Designing a minibinder against a HIT domain-containing protein

One lysine stands out at this site. It sits on a helix of our target, a HIT domain-containing protein, and reaches between glutamates of the starting binder, an 81-residue design with three helices. Nobody has made or tested these binders, so every structure and binding effect here is a prediction.

Here is the target: MDCLFCKIAHEKIAAQVVYEDDNHLAFLDINPVTKGHTLVIPKKHADNFSQLSNQEAKELAGKVHQIARPLVQALGAEGYNLGMNNGPVAGQIIDHVHWHIIPRYGNDNLHLWQRSDYEADLLDQTFEKLQGKIK

And here is the starting binder: SLRRRRERARRAARFANRQMRFFERQGMTYEEAIAEVQEMLEEARARKEAAEGGAQAEELEELIEMFEALLVLLEYRYRQQ

That lysine is target K7, and it shares its helix with L4. Most of the remaining site is loop. The binder's first helix lies along target E11 to Q16 and reaches I30, its second faces D2 to K7 and extends to D95, and its third meets L4, I30, N31 and the stretch from P88 to I93. We compare each mutant with the best design so far, which we call the template. Changes are always in the binder.

1. Relative to the template, R to E at position 18 together with M to Y at position 28 makes a poorer predicted binder. R18, on the first helix, lies against target Q16, while M28, in a loop, only grazes target K12. The mutant cannot be placed on the target with confidence, so we have no new contacts to read and cannot tell which change is responsible.

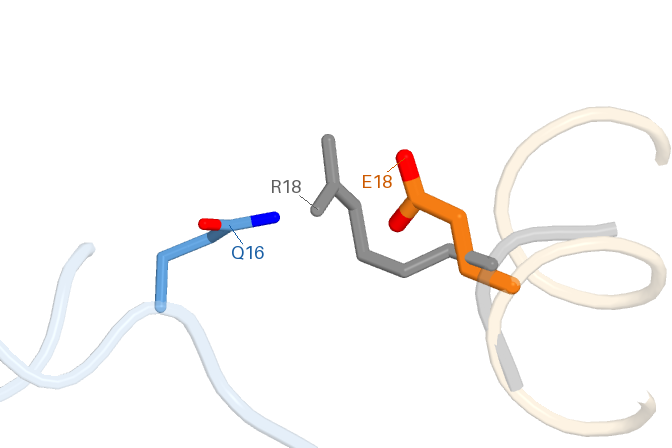
R to E at position 18 near target Q16, with the old side chain gray, the new one orange and target residues blue, as in all the close-ups. These views use one predicted model apiece and draw its polar contacts as dashes; the text counts only contacts that most of the models share.

2. Let's talk about Q to M at position 19. It is predicted to hurt binding. Q19, on the first helix, rests on target A14 and hydrogen bonds to its backbone. Methionine has similar reach but no amide, so losing that bond is a plausible cause, although the mutant yields no reliable pose to check.

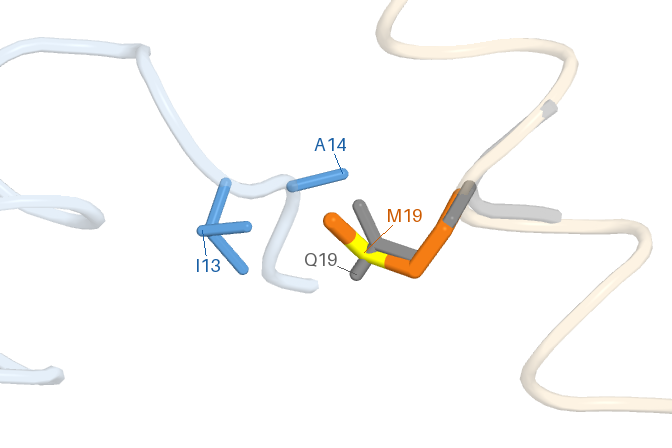
Q to M at position 19, laid onto the earlier pose, with target I13 and A14.

3. Following Q to V at position 19, we expect the target to be bound worse than by the template. Again the placement is uncertain. Neither a long nor a short nonpolar side chain replaces the glutamine, which suggests that the backbone of target A14 wants a polar partner. We keep the starting design.

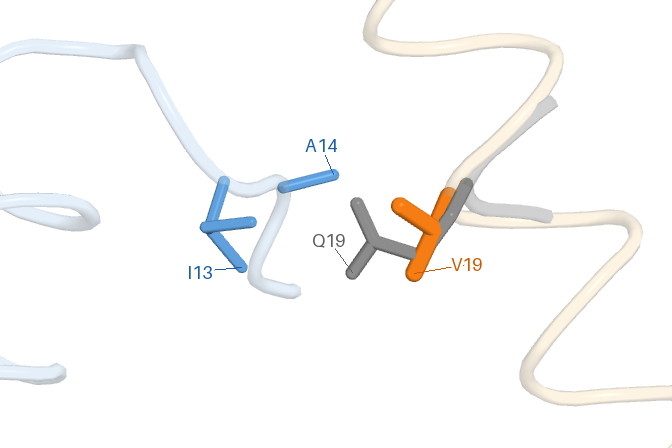
Q to V at position 19, laid onto the earlier pose, with target I13 and A14.

4. According to the prediction, the mutant with E to Q at position 43 binds better than the template. E43, on the second helix, holds a negative charge close to that of target D2. Glutamine keeps the shape, drops the charge and hydrogen bonds to the D2 backbone, probably turning a repulsion into an attraction. Elsewhere, binder F23 now packs against target I13, and binder Q26 and R47 bond to the backbones of target E11 and Q92, respectively. This mutant becomes the template.

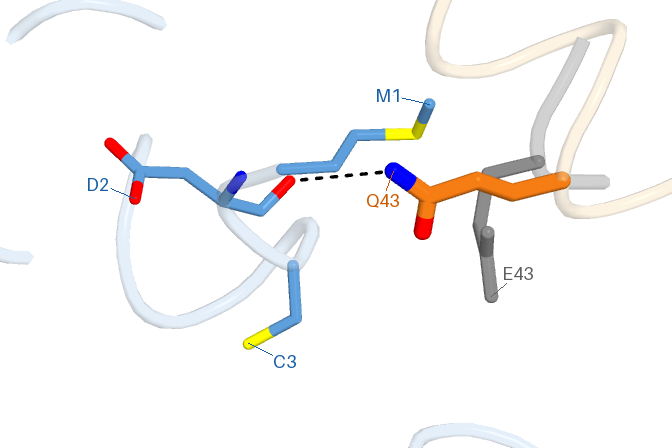
E to Q at position 43, with target M1, D2 and C3.

5. Compared with this template, E to H at position 39 gives a weaker predicted binder. E39, on the second helix, touches target M1 and forms a salt bridge with target K7. Histidine instead packs against target D2 and hydrogen bonds to it. Binder E36 gains packing with K7, but binder Q26 loses its bond to target E11, and binder M40 leaves target C3. The new hydrogen bond seems a poor trade for the charge pair.

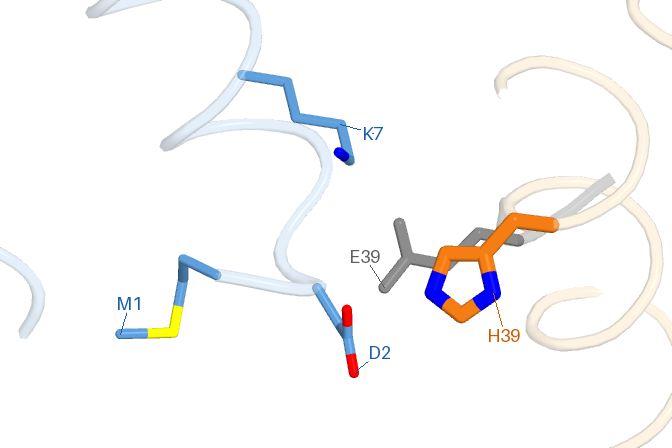
E to H at position 39, with target M1, D2 and K7.

6. Let's turn to M to V at position 40. It is predicted to help binding a great deal. M40, on the second helix, lies against target C3, L4 and K7. Valine keeps L4 and K7 and gives up C3, while binder F67 gains contact with target I13. Why would a smaller residue do better? Perhaps a compact side chain lets the surrounding hydrophobic surfaces settle together. We carry V40 forward.

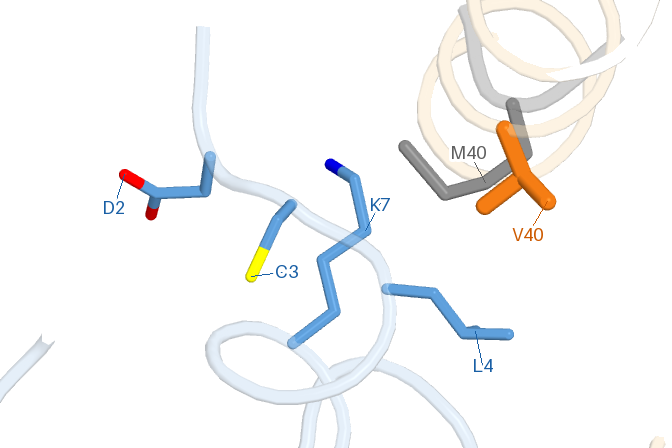
M to V at position 40, with target D2, C3, L4 and K7.

7. After Q to N at position 19 and Q to K at position 26, the target should be bound better, by prediction, than by the template. Both sit on the first helix. Asparagine is shorter but still an amide, and keeps both the packing and the backbone bond at target A14. K26 trades a bond to the backbone of target E11 for packing and a salt bridge with that residue. The charge pair is an appealing explanation, but we cannot separate the two changes. Both join the template.

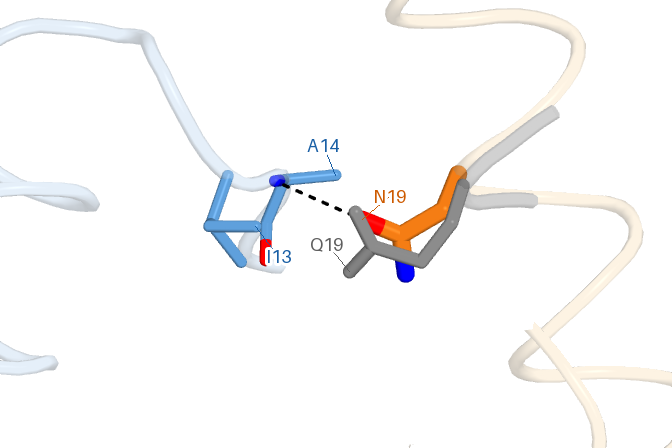
Q to N at position 19, with target I13 and A14.

8. In the prediction, the mutant with F to H at position 22 binds about as well as the template. F22, on the first helix, spreads over target E11, K12, I13 and A14. Histidine packs only against E11 and A14, but adds a hydrogen bond to the E11 backbone. The polar gain may offset the lost packing. F22 stays.

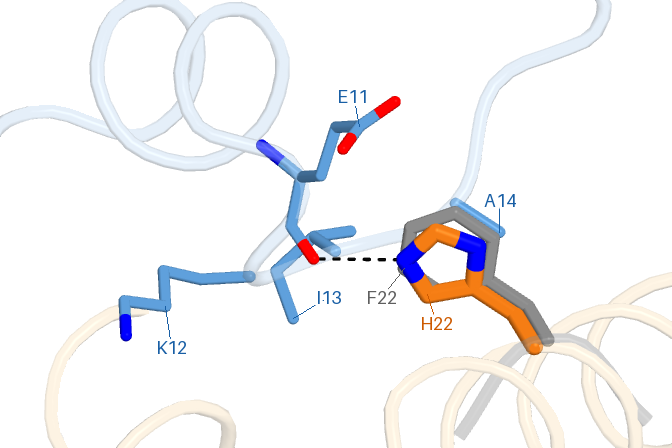
F to H at position 22, with target E11, K12, I13 and A14.

9. Relative to the template, L to E at position 60 makes a far poorer predicted binder. L60, on the third helix, packs against target I93, whereas glutamate finds no lasting partner. Binder R47 also loses its packing on I93 and its bond to target Q92, and binder N19 loses its packing on target A14. A charge beside this hydrophobic residue appears to unsettle the interface more widely.

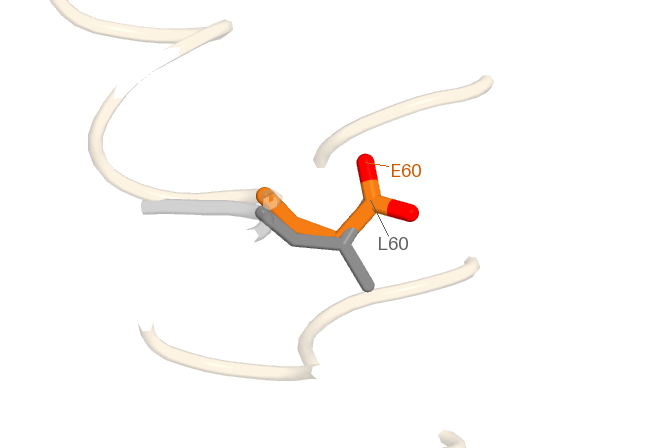
L to E at position 60, with the old binder laid onto the new pose and no target residue close enough to draw.

10. Let's consider Q to V at position 56. It leaves predicted binding about the same. Q56, on the third helix, hydrogen bonds to the backbone of target P88 and touches target G91 and I93. Valine retains only I93, so that hydrogen bond seems dispensable. The template stands.

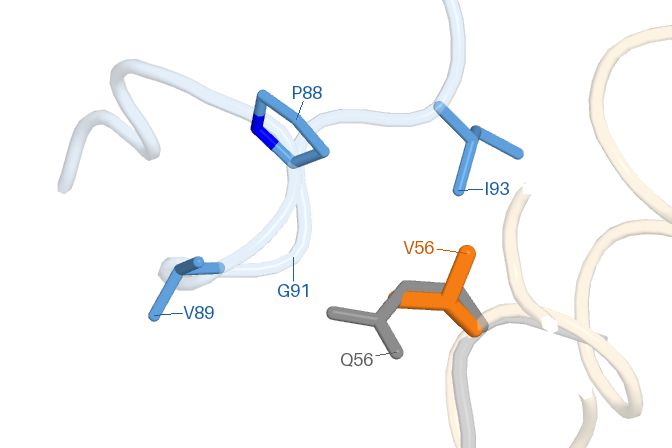
Q to V at position 56, with target P88, V89, G91 and I93.

11. Following L to M at position 63, we expect the target to be bound about as well as before. L63, on the third helix, packs against target L4. Methionine keeps that contact and also reaches target I94, with no evident benefit. Either hydrophobic side chain seems to serve, and we keep leucine.

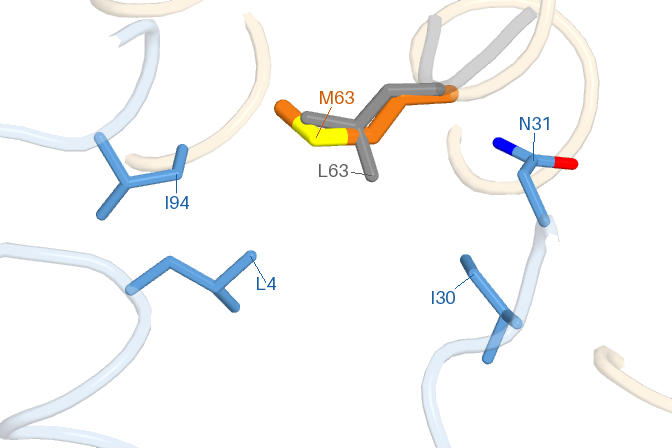
L to M at position 63, with target L4, I30, N31 and I94.

12. According to the prediction, the mutant with E to K at position 39 binds worse than the template. The salt bridge with target K7 gives way to neighboring positive charges, and both this position and binder Q43 lose contact with target M1. Together with the histidine result, this suggests that K7 favors an acid here.

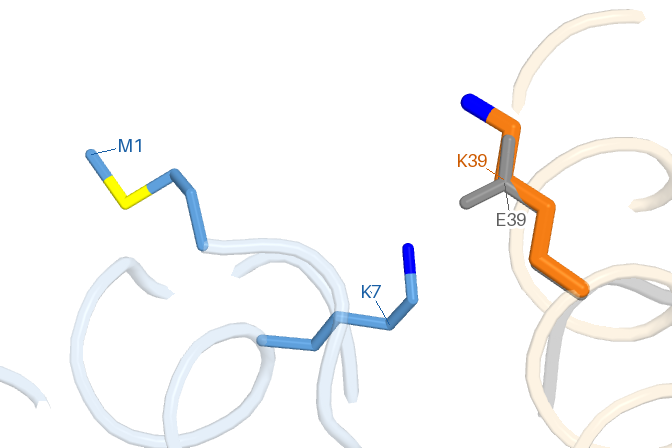
E to K at position 39, with target M1 and K7.

13. Against the template, V to F at position 37 with E to H at position 62 gives a much weaker predicted binder. V37, on the second helix, only brushes target I13, as E62, on the third, does target N31. Each new ring packs against that same neighbor. But binder F23 and F67 lose I13, and binder L63 shifts from target L4 to I30. F37 may crowd out established packing, though we cannot assign the loss to one change.

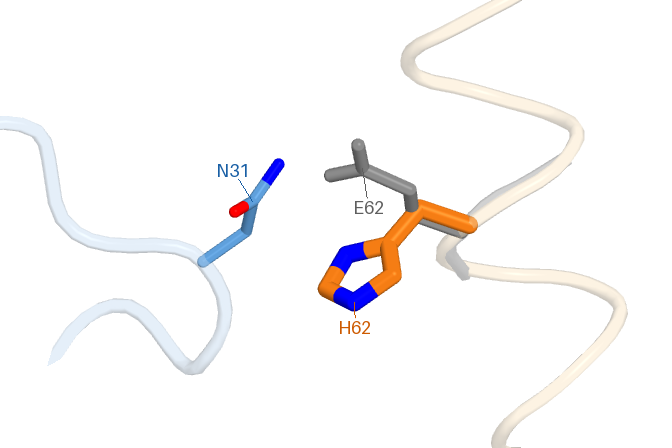
E to H at position 62, with target N31.

14. Now take F to Y at position 23 with L to W at position 60. The pair is predicted to hurt binding. On the first helix, Y23 exchanges packing on target I13 for a hydrogen bond to the backbone of target K12. W60 keeps target I93 and adds I94, but binder R47 loses its packing on I93 and its bond to target Q92, and binder Q56 leaves target G91. Lost packing at I13, crowding by tryptophan, or both could be responsible.

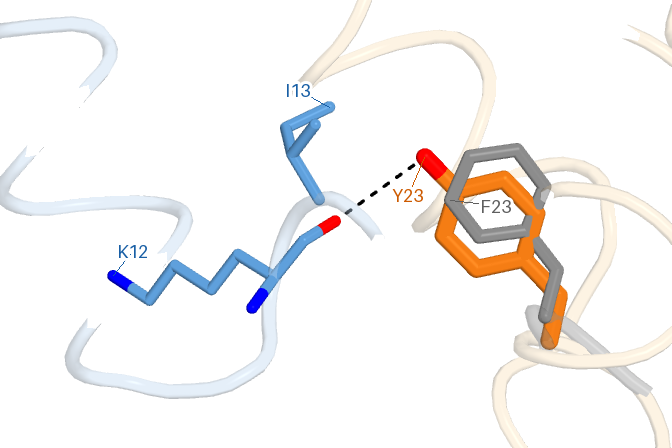
F to Y at position 23, with target K12 and I13.

15. With Q to I at position 56, the target is predicted to be bound about as well as by the template. Isoleucine touches target G91 but gives up I93 and the bond to P88, and binder R47 also loses its packing on I93. As with valine, the position looks tolerant. Q56 remains.

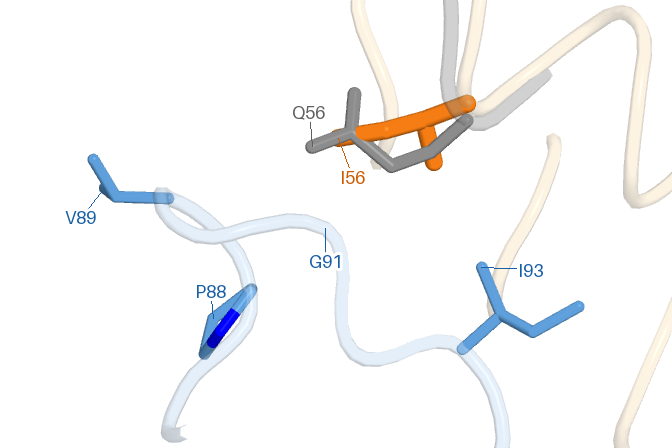
Q to I at position 56, with target P88, V89, G91 and I93.

16. By prediction, the mutant with F to A at position 15 and E to A at position 39 binds far worse than the template. On the first helix, A15 no longer holds target I30 as the ring did. A39 loses target M1 and the salt bridge, scarcely reaching target K7. Binder Q43 lets go of target M1 and D2, although binder E62 gains a hydrogen bond to target N31. Losing E39 fits our earlier results, but the share due to F15 is unknown.

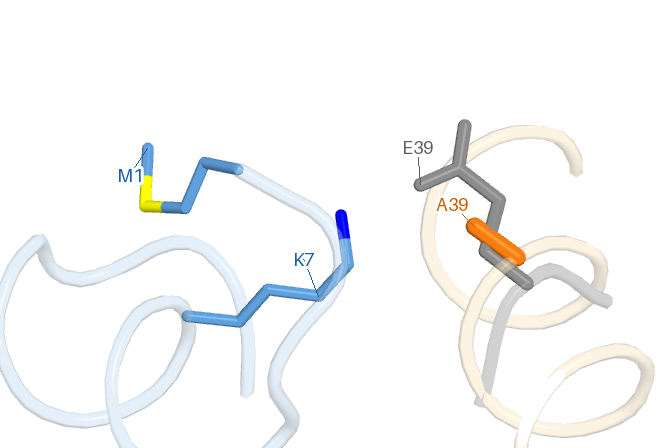
E to A at position 39, with target M1 and K7.

17. Relative to the template, F to M at position 22 with F to L at position 67 makes a much poorer predicted binder. M22 keeps the ring's contacts from target E11 to A14. L67, on the third helix, loses target L4 and I13. Binder F23 also leaves I13, and binder E39 and Q43 leave target M1. New contacts from binder F15, Q43 and E62, to target I13, D2 and N31 respectively, evidently do not compensate. Suspicion falls on position 67, but neither change is tested alone.

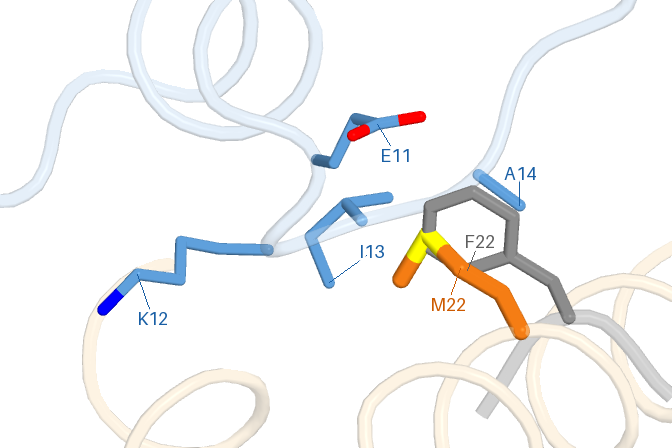
F to M at position 22, with target E11, K12, I13 and A14.

18. Let's talk about N to V at position 19 with E to S at position 62. Together they are predicted to hurt binding badly. Valine removes the amide that bonds to target A14, and serine replaces a residue in only glancing contact with target N31. No trustworthy pose emerges. The result echoes the earlier valine at 19, though we cannot exclude a part for S62.

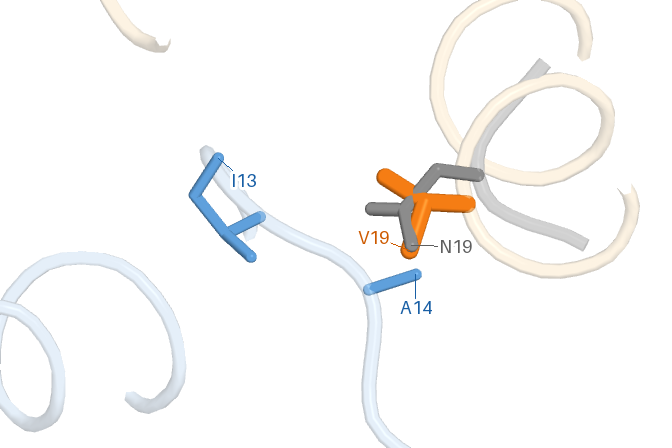
N to V at position 19, laid onto the earlier pose, with target I13 and A14.

Our best design is therefore mutant 7, which carries N19, K26, V40 and Q43. It is predicted to bind far better than the start, with a confidently modelled interface.

Here is its sequence: SLRRRRERARRAARFANRNMRFFERKGMTYEEAIAEVQEVLEQARARKEAAEGGAQAEELEELIEMFEALLVLLEYRYRQQ

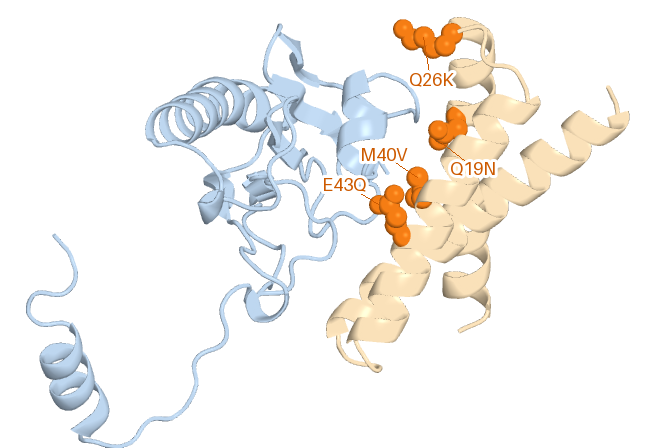
The final complex, with the target pale blue, the binder pale orange and the side chains that differ from the start as orange spheres.

So what does this target want? Around its first residues, the predictions favor an acid at binder position 39 for target K7, a neutral amide at 43 beside target D2, and a compact hydrophobic residue at 40 against target L4. Along the next loop, they favor an amide at 19 for the backbone of target A14. Lysine at 26 suits target E11, though its benefit is seen only alongside N19.

They also favor leucine at binder position 60 against target I93, with binder R47 nearby pairing with target D95. Binder F23 and F67 on target I13, and F15 on target I30, look worth keeping, on the weaker evidence of paired changes. Binder positions 22, 56 and 63 tolerate some substitution.

What the predictions disfavor is like charges facing each other, an acid at 60, and a nonpolar side chain at 19. Be wary, too, of added bulk that makes a new contact while its neighbors lose theirs.